# Minibinder variants against Cladocera EOG090X0F3A

The target was EOG090X0F3A, from Cladocera.

Target sequence: MSSRIVLFESTAQELEKQELEGASGLVLADLHCQLLSIYLCHFDLCSAKFLWKRIPNEEKATVPLLGQIWEIGQKLWLKEHNTVFRLLKNTNWPPNIDAYMSCLEENYRQKSLQLIGKAYLSITTATFTELVGYVDQPKEAEQLLEKLQKEQGWTCDASSQLITPKKPVAQNVPLVRNEEQLQSLTQFVSFLEN

Starting binder: SSSEGESRMERKRRILLFIIRFMMKELLDDRELEEELEKVDALIDKAEETGSEVLLEEAMRMLEQILEKYREKHPDIAPLMKLVKQ

The predicted pose of the binder on its target:
């Protein structure tokens, strides 16, 4: 459902406004951690790259959480799928970041499912479990596979341990339209002139 | 946990990168504009690498020229002119 794609968008816009207004200190560091996490949750790696570039080096050195979030982004760029799920699972995220990371994990799992359905004629249950990030959670992998079989027509041959995926329903609505984002920035710039 | 404070140079760099990101993300269907923005981005990288205020001021002026050049083609960028001039 496209509502996950727009999740946290208004929060990101407010944080961007606060960044332009000149937030400082711990507020700025918290702002950067949140904003970077939201960009990653949306797979907006361009925005994440430019945010990383504008974060001061002193802040990068003194805020370990920022580096942990950035590492997720780097692994997303390198398409190191197992590493992304492992880092998300094994990092103890603060409460204000945890919601974004849960969103990122589920969005990434859905992206992996779409790739499997599009790219594989068959896939072993072991490889499936790895690609959807449930290596250490076999019960969750089984529940997901049962859901896919029931709801999307996937099949699984238990004797051969092979899954036959079904091509996914295409997503054809993008998250963001150019005119709406430019209009939001316009309103924000007008507000700053007060 | 005291704020280090943001220098004038750091603030200017932050605003320029914010504008470039916004334009690249929202107006990417214009390859000529994208190429000009990449030149500004590269100059900002060099300014940071060398600590040069002169190069950063040059990057700012290049971005102002780009915004003015493309104002008629992309009238929605007019508000960004105000942000650069602050």
């Amino acid at each position: 459902m496209s509502s996950r794609i727009v999740l946290f968008e208004s929060t990101a816009q407010e944080l961007e406004k606060q960044e332009l207004e000149g937030a400082s200190g711990l507020v700025l560091a918290d702002l950067h951690c949140q904003l970077l996490s939201i960009y990653l949750c949306h797979f907006d790696l361009c925005s994440a790259k430019f945010l990383w570039k504008r974060i001061p080096n002193e802040e990068k050195a003194t805020v370990p959480l920022l580096g942990q979030i950035w590492e997720i982004g780097q692994k997303l760029w390198l398409k190191e799928h197992n590493t992304v799920f492992r880092l998300l699972k094994n990092t103890n995220w603060p409460p204000n970041i945890d919601a974004y990371m849960s969103c990122l994990e589920e969005n990434y799992r859905q992206k992996s499912l779409q790739l499997i359905g599009k790219a594989y004629l068959s896939i072993t249950t072991a490889t499936f479990t790895e690609l959807v990030g449930y290596v250490d959670q076999p019960k969750e992998a089984e529940q997901l596979l049962e859901k896919l079989q029931k709801e999307q027509g996937w099949t699984c041959d238990a004797s051969s341990q092979l899954i036959t995926p079904k091509k996914p329903v295409a997503q054809n609505v993008p998250l963001v339209r150019n005119e709406e984002q430019l209009q939001s920035l316009t309103q924000f710039v007008s507000f700053l002139e007060n | 946990s005291s704020s280090e404070g943001e220098s004038r140079m750091e603030r200017k760099r932050r605003i320029l990168l914010f504008i470039i990101r916004f334009m690249m993300k929202e107006l990417l269907d214009d390859r000529e504009l994208e190429e000009e923005l990449e030149k500004v981005d590269a100059l900002i990288d060099k300014a940071e690498e060398t600590g040069s205020e002169v190069l950063l001021e040059e990057a700012m002026r290049m971005l102002e020229q780009i915004l003015e050049k493309y104002r008629e083609k992309h009238p929605d960028i007019a508000p960004l002119m105000k942000l650069v001039k602050q």

All structures were computed models, and the binding outcomes were predicted from them rather than measured.

## F22K+T50G+P79E

In the starting binder, the first template, Phe22 on helix 1 lay against target Leu185. Binder Thr50 had no lasting contact, and Pro79 grazed target Thr186 and Val189. The predicted reading on F22K+T50G+P79E was a large loss in affinity. No reliable bound arrangement emerged, and the loss could not be assigned to any one change.

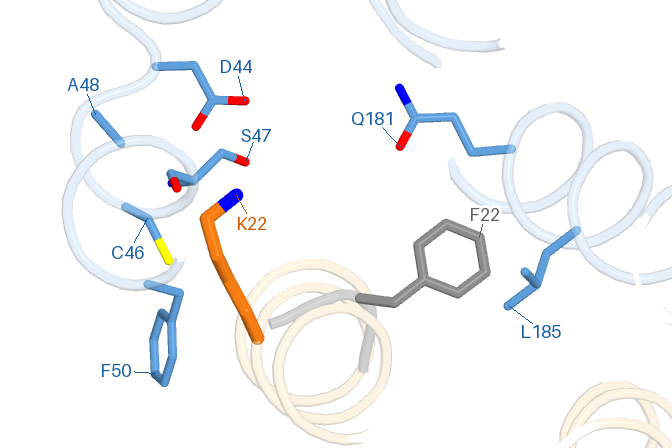
F22K overlaid on the template's pose, with the old side chain gray, the new one orange and target residues, including Gln181 and Leu185, blue. Only one of the repeated predictions is pictured each time, with dashes for its possible hydrogen bonds; only those that persist from model to model count as bonds in the text.

## F22K

This variant took F22K alone, replacing the ring beside target Leu185 with a flexible, positive side chain. It was annotated as affinity-reducing in the prediction, though less so than the triple change. The model could not place the binder with certainty. Losing a hydrophobic contact may have mattered, as may adding a positive charge next to binder Arg21.

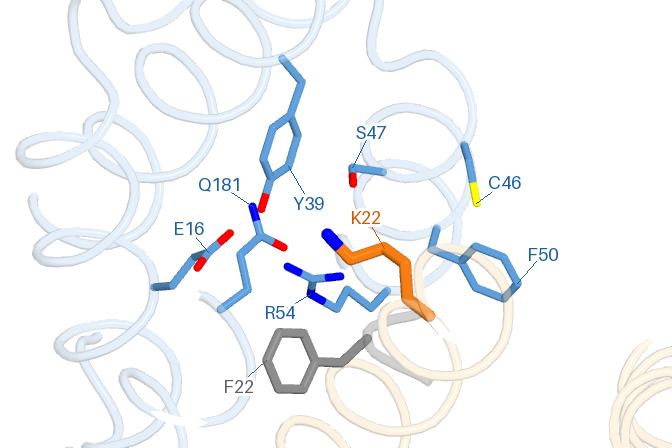
F22K overlaid on the template's pose, near target Glu16, Tyr39 and Gln181.

## M60Q

Binder Met60, on helix 3, had no regular contact with the target. When M60Q was modeled, the complex was stabilized, and this variant became the template. Gln60 made no regular contact either, so the interface did not explain the gain.

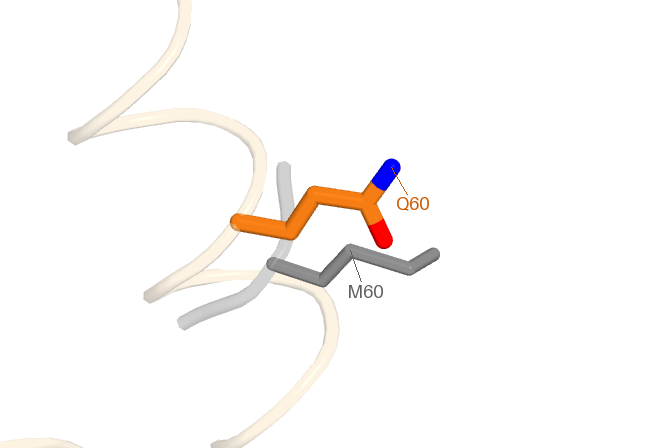
M60Q, with no target residue near enough to draw.

## D41S+D45E+L80I

On binder helix 2, Asp41 and Asp45 both formed salt bridges with target Lys53, and Asp41 also touched target Phe50. Leu80, on binder helix 4, met target Leu185. The models pointed to a large loss in affinity for D41S+D45E+L80I. They gave no dependable pose. Serine removed one of the charges facing Lys53, a plausible cause, although the two conservative changes could also have contributed.

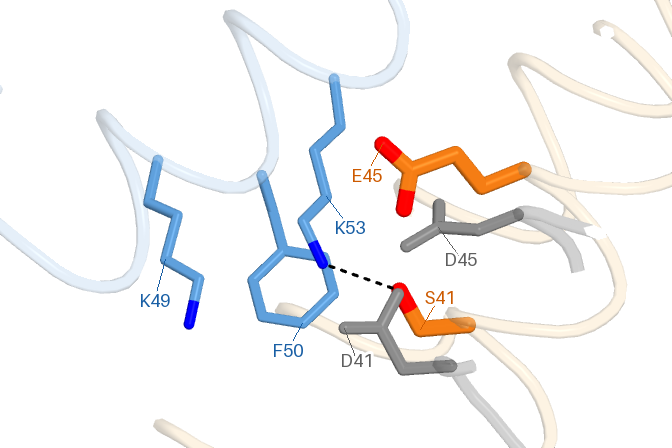
D41S and D45E with target Lys49, Phe50 and Lys53.

## R14D+F18Y+E26T

These changes all fell on binder helix 1. Arg14 hydrogen-bonded to the backbone of target Glu19 and leaned on target Arg54, Phe18 sat among target Glu16, Leu20 and Arg54, and Glu26 touched target Gln181. The computed annotation for R14D+F18Y+E26T was strongly affinity-reducing. The binder's position was left uncertain. Aspartate probably could not replace arginine's hydrogen bond and would bring negative charge toward Glu19, but its effect was not isolated.

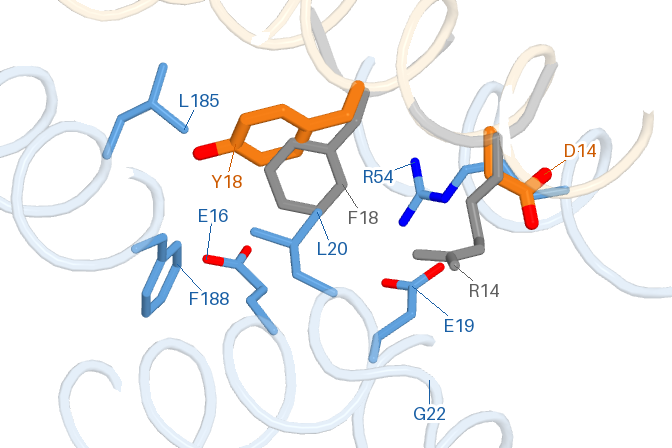
F18Y and R14D overlaid on the template's pose, near target Glu16, Glu19, Leu20 and Arg54.

## F22K again

F22K was next made in the template carrying Gln60, where binder Phe22 still rested on target Leu185. The modeled complex was destabilized. The binder adopted a different pose, in which Lys22 formed a salt bridge with target Glu16 and lay against target Tyr39. Binder Arg21 already paired with Glu16 in the template, so the neighboring positive side chains may have competed for one partner.

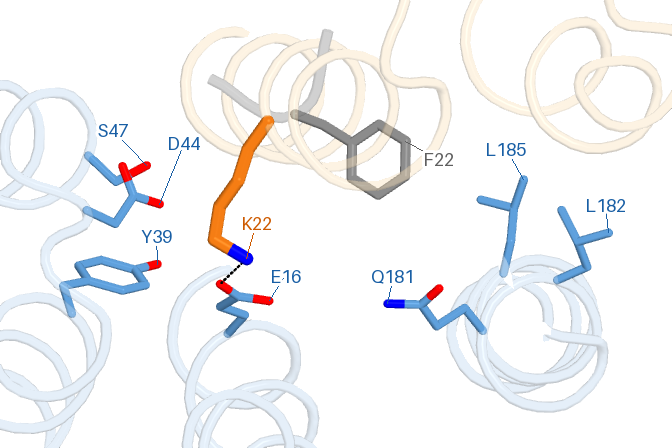
F22K with target Glu16, Tyr39 and Leu185.

## K25R

Lys25, on binder helix 1, lay against target Asp44 and formed a salt bridge with it. The prediction for K25R read as a steep drop in affinity. No trustworthy pose was found. Since the charge was retained, the site may have been sensitive to arginine's longer reach and broader tip.

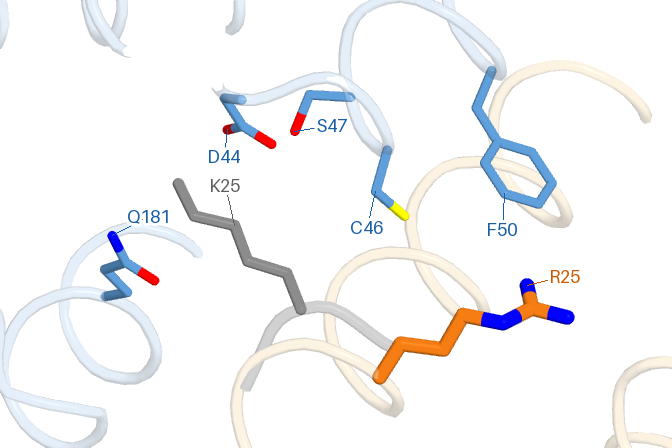
K25R overlaid on the template's pose, near target Asp44, Cys46 and Ser47.

## L17V+F22Y+L80F

Binder Leu17, on helix 1, nestled among target Phe50, Lys53 and Arg54, while binder Phe22 and Leu80 shared target Leu185. The prediction marked L17V+F22Y+L80F as strongly affinity-reducing. The bound arrangement was unresolved. Valine is shorter than leucine and less suited to a helix, which made L17V a reasonable suspect, though the aromatic changes could not be excluded.

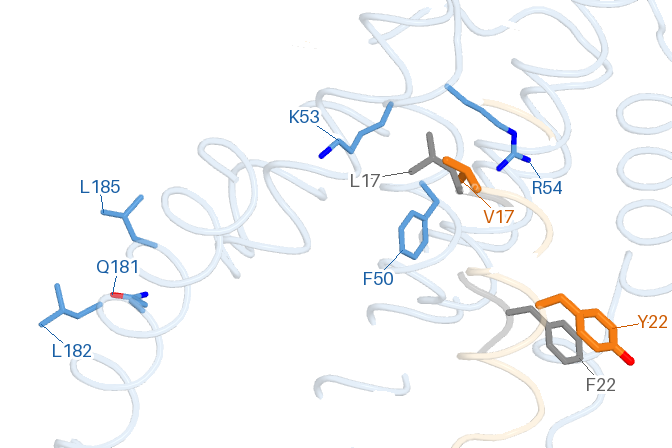
L17V and F22Y with target Phe50, Lys53, Arg54 and Leu185.

## R14L+L17A+R21H

Binder Arg14 held the backbone of target Glu19, and Leu17 covered target Phe50, Lys53 and Arg54. Binder Arg21 paired with target Glu16 and touched Ser47 and Phe50, but sat close to the like charge of Arg54. When R14L+L17A+R21H was modeled, the complex was greatly destabilized. No clear pose remained, probably because successive turns of helix 1 gave up hydrogen bonding, bulk and charge together.

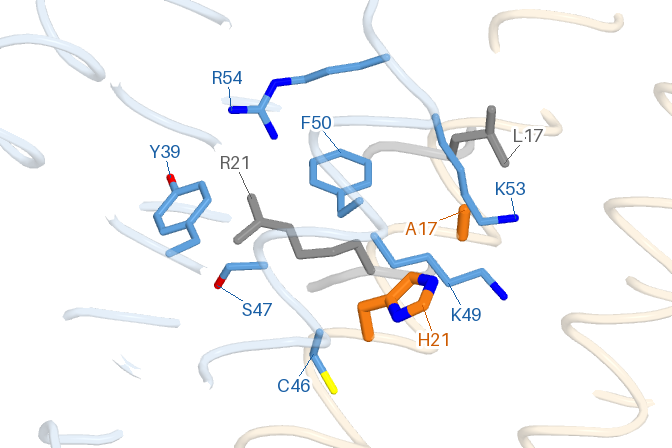
R21H and L17A with target Ser47, Phe50, Lys53 and Arg54.

## F18L+K25M+D41L

Binder Phe18 contacted target Glu16, Leu20 and Arg54. Binder Lys25 paired with target Asp44, and binder Asp41 with target Lys53 beside Phe50. The expected result of F18L+K25M+D41L was much weaker binding. The model did not settle on a placement. Neither methionine nor leucine can form a salt bridge, so lost charge pairing was a likely factor, alongside the missing ring.

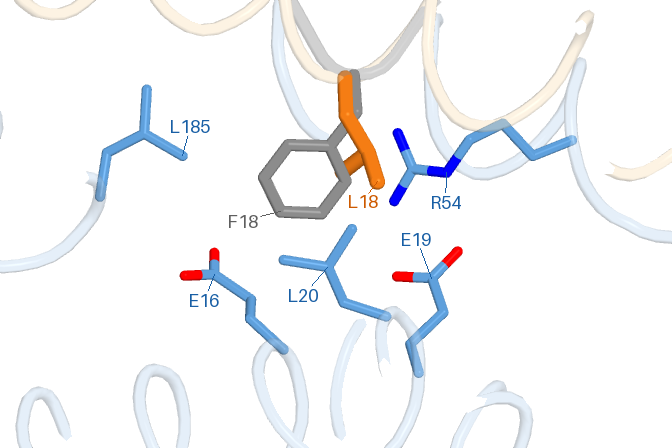
F18L overlaid on the template's pose, near target Glu16, Leu20 and Arg54.

## L17K

This variant put lysine in place of the binder leucine that touched target Phe50, Lys53 and Arg54. The computed annotation for L17K was severely affinity-reducing. There was no reliable structure to inspect. Leucine presumably suited the ring and the hydrocarbon stems of the two basic residues, whereas lysine would push a positive charge into an already positive patch.

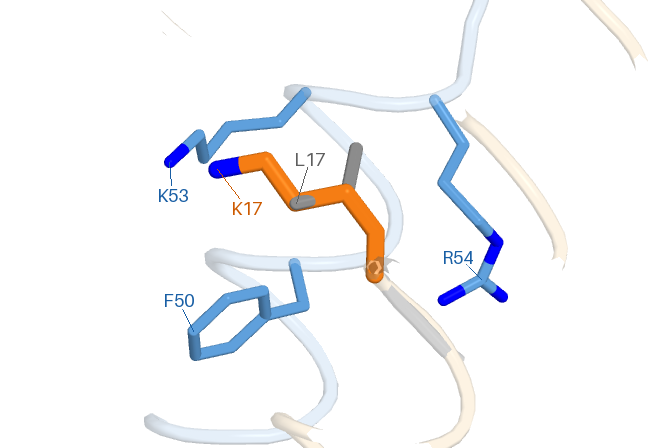
L17K overlaid on the template's pose, near target Phe50, Lys53 and Arg54.

## F22W

Binder Phe22, beside target Leu185, was exchanged for a larger aromatic residue. With F22W modeled, the stability of the complex was essentially unaffected, and the template was kept. Trp22 found no consistent partner, and binder Lys25 lost its packing against target Asp44. This suggested that the ring's contact with Leu185 contributed little.

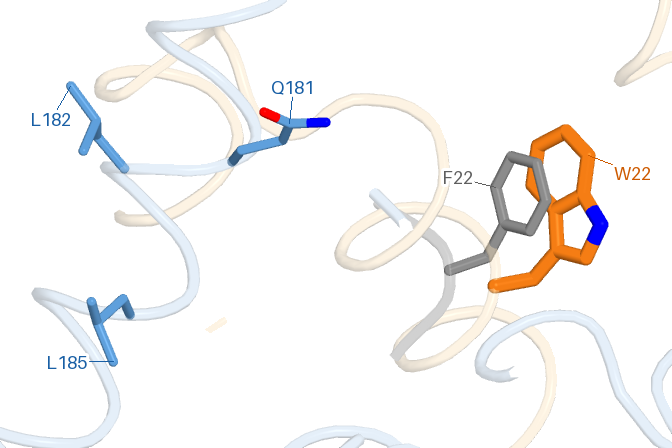
F22W with target Gln181, Leu182 and Leu185.

## R14V+R21Q+P79Q

Binder Arg14 contacted target Glu19 and Arg54, binder Arg21 bridged to target Glu16 while lying on Ser47 and Phe50, and binder Pro79 brushed target Val189. The predicted reading on R14V+R21Q+P79Q was a large loss in affinity. The pose was too uncertain to interpret. Every variant that replaced Arg14 fared badly, which hinted that its backbone hydrogen bond mattered, but it was never changed alone.

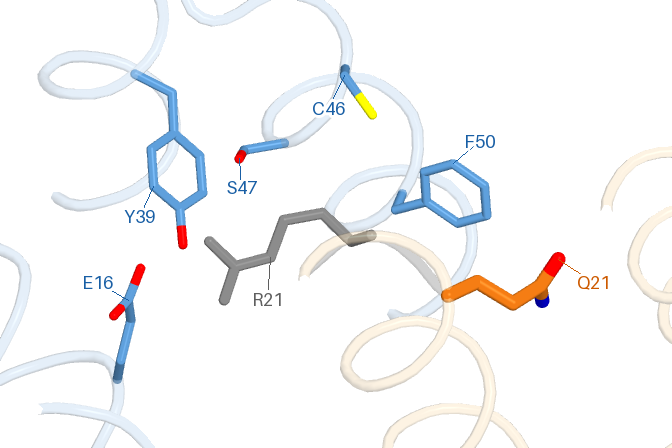
R21Q overlaid on the template's pose, near target Glu16, Tyr39, Ser47 and Phe50.

## K25H

Histidine replaced binder Lys25, the salt-bridge partner of target Asp44. K25H was classed as affinity-reducing by the prediction. His25 made a hydrogen bond to Asp44, and binder Met24 lost contact with target Cys46. A shorter, mostly neutral side chain seemed only a partial substitute for lysine.

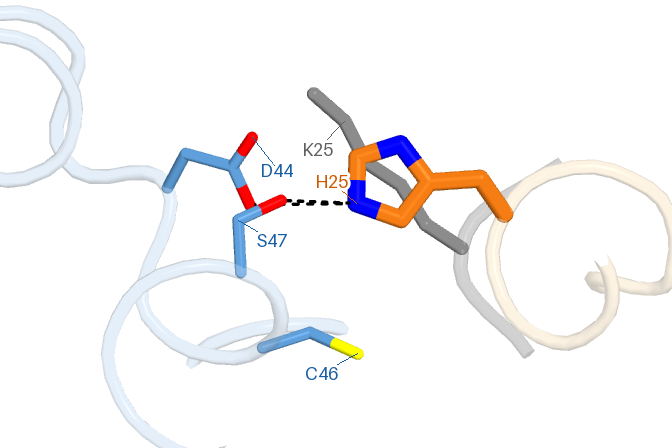
K25H with target Asp44, Cys46 and Ser47, the template overlaid on the new pose.

## L83V

Leu83, on binder helix 4, rested against target Leu192. When L83V was modeled, the complex became less stable. Val83 kept no consistent contact, probably because it was too short to reach the target's hydrophobic surface.

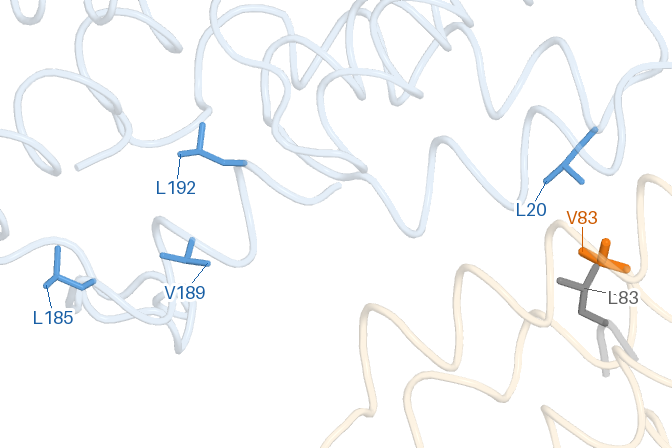
L83V with target Leu20, Leu185, Val189 and Leu192.

## K82I

The adjacent binder residue, Lys82, formed a salt bridge with target Glu193. The models indicated a probable gain in affinity for K82I, and it joined M60Q in the template. Ile82 lay against target Val189 and Glu193. Binder Arg21 gained a hydrogen bond to target Tyr39, binder Leu83 reached target Leu20, and binder Phe22 left target Leu185. The new packing and these adjustments apparently outweighed the lost salt bridge.

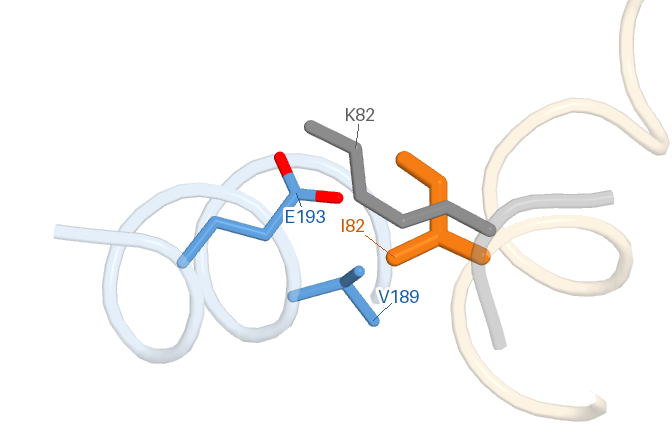
K82I with target Val189 and Glu193.

## R21Q+F22K+L28P

In this template, binder Arg21 paired with target Glu16, hydrogen-bonded to Tyr39 and Ser47, and touched Phe50. Binder Phe22 met target Leu182 and made a backbone hydrogen bond to Asn178, while Leu28, in a binder loop, had no regular partner. The computed annotation for R21Q+F22K+L28P was strongly affinity-enhancing, and the variant became the template.

Gln21 hydrogen-bonded to target Tyr39, Ser47 and Arg54 and stayed against Phe50. Lys22 took over the salt bridge to target Glu16, and Pro28 made no lasting contact. Neutral glutamine may have suited the neighborhood of Arg54 while freeing Glu16 for lysine, which would explain why F22K had hurt with Arg21 present. However, no variant separated this pairing from L28P or the K82I background.

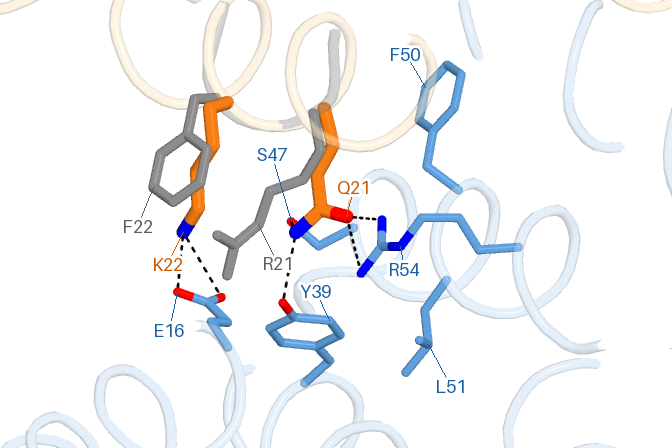
R21Q and F22K with target Glu16, Tyr39, Ser47 and Arg54, the previous template overlaid on the new pose.

## L17E+F18Q+D45E

Binder Leu17 still lay on target Phe50, Lys53 and Arg54, binder Phe18 on target Glu16, Leu20 and Arg54, and binder Asp45 paired with target Lys53. Modeling L17E+F18Q+D45E gave a greatly destabilized complex.

The pose shifted. Glu17 only skimmed target Phe50 and Lys53, Gln18 touched target Glu19, Leu20 and Arg54, and Glu45 kept the salt bridge. Binder Lys25 gained a bridge to target Glu9, but binder Arg13 lost its hydrogen bond to the Lys53 backbone, and binder Arg14 and Gln21 lost their packing on target Arg54 and Tyr39, respectively. The patch probably needed hydrophobic cover more than an opposite charge.

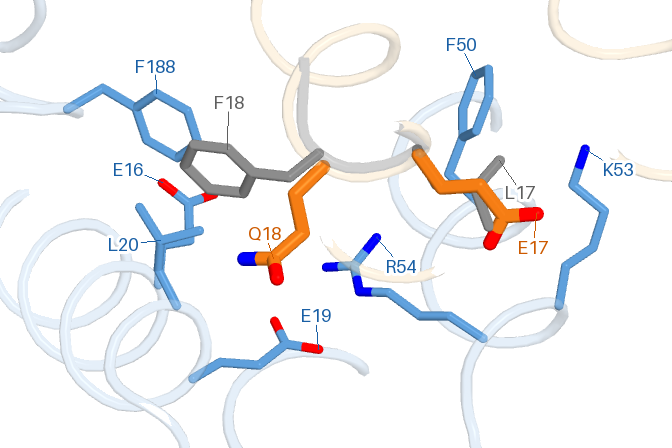
F18Q and L17E with target Leu20, Phe50, Lys53 and Arg54, the template overlaid on the new pose.

## The design and its interface

The best design carried R21Q+F22K+L28P+M60Q+K82I and was predicted to bind far better than the start, with a confidently modeled interface.

Final binder: SSSEGESRMERKRRILLFIIQKMMKELPDDRELEEELEKVDALIDKAEETGSEVLLEEAQRMLEQILEKYREKHPDIAPLMILVKQ

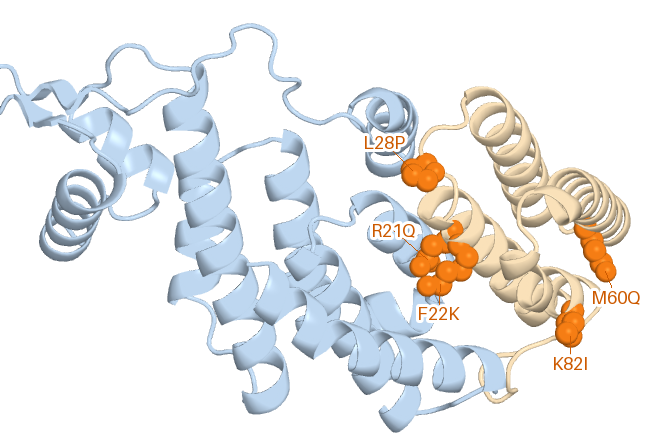
The whole final complex, with the target pale blue, the binder pale orange and side chains that differ from the start as orange spheres.

The predictions favored a hydrophobic core on binder helix 1, with Leu17, Ile20 and Met24 around target Phe50, and Phe18 against target Leu20 and Arg54. Polar contacts framed it. Binder Arg13 and Arg14 held the target backbone, binder Lys25 paired with target Asp44, and binder Asp41 and Asp45 faced target Lys53. Among these, only Leu17 and Lys25 were tested by single changes.

The models also favored a neutral hydrogen-bonding residue at binder position 21 combined with lysine at 22 for target Glu16, and isoleucine and leucine at 82 and 83 for target Val189 and Leu20. They argued against charge at binder position 17, arginine or histidine at 25, the shorter valine at 83, and lysine at 22 while Arg21 remained.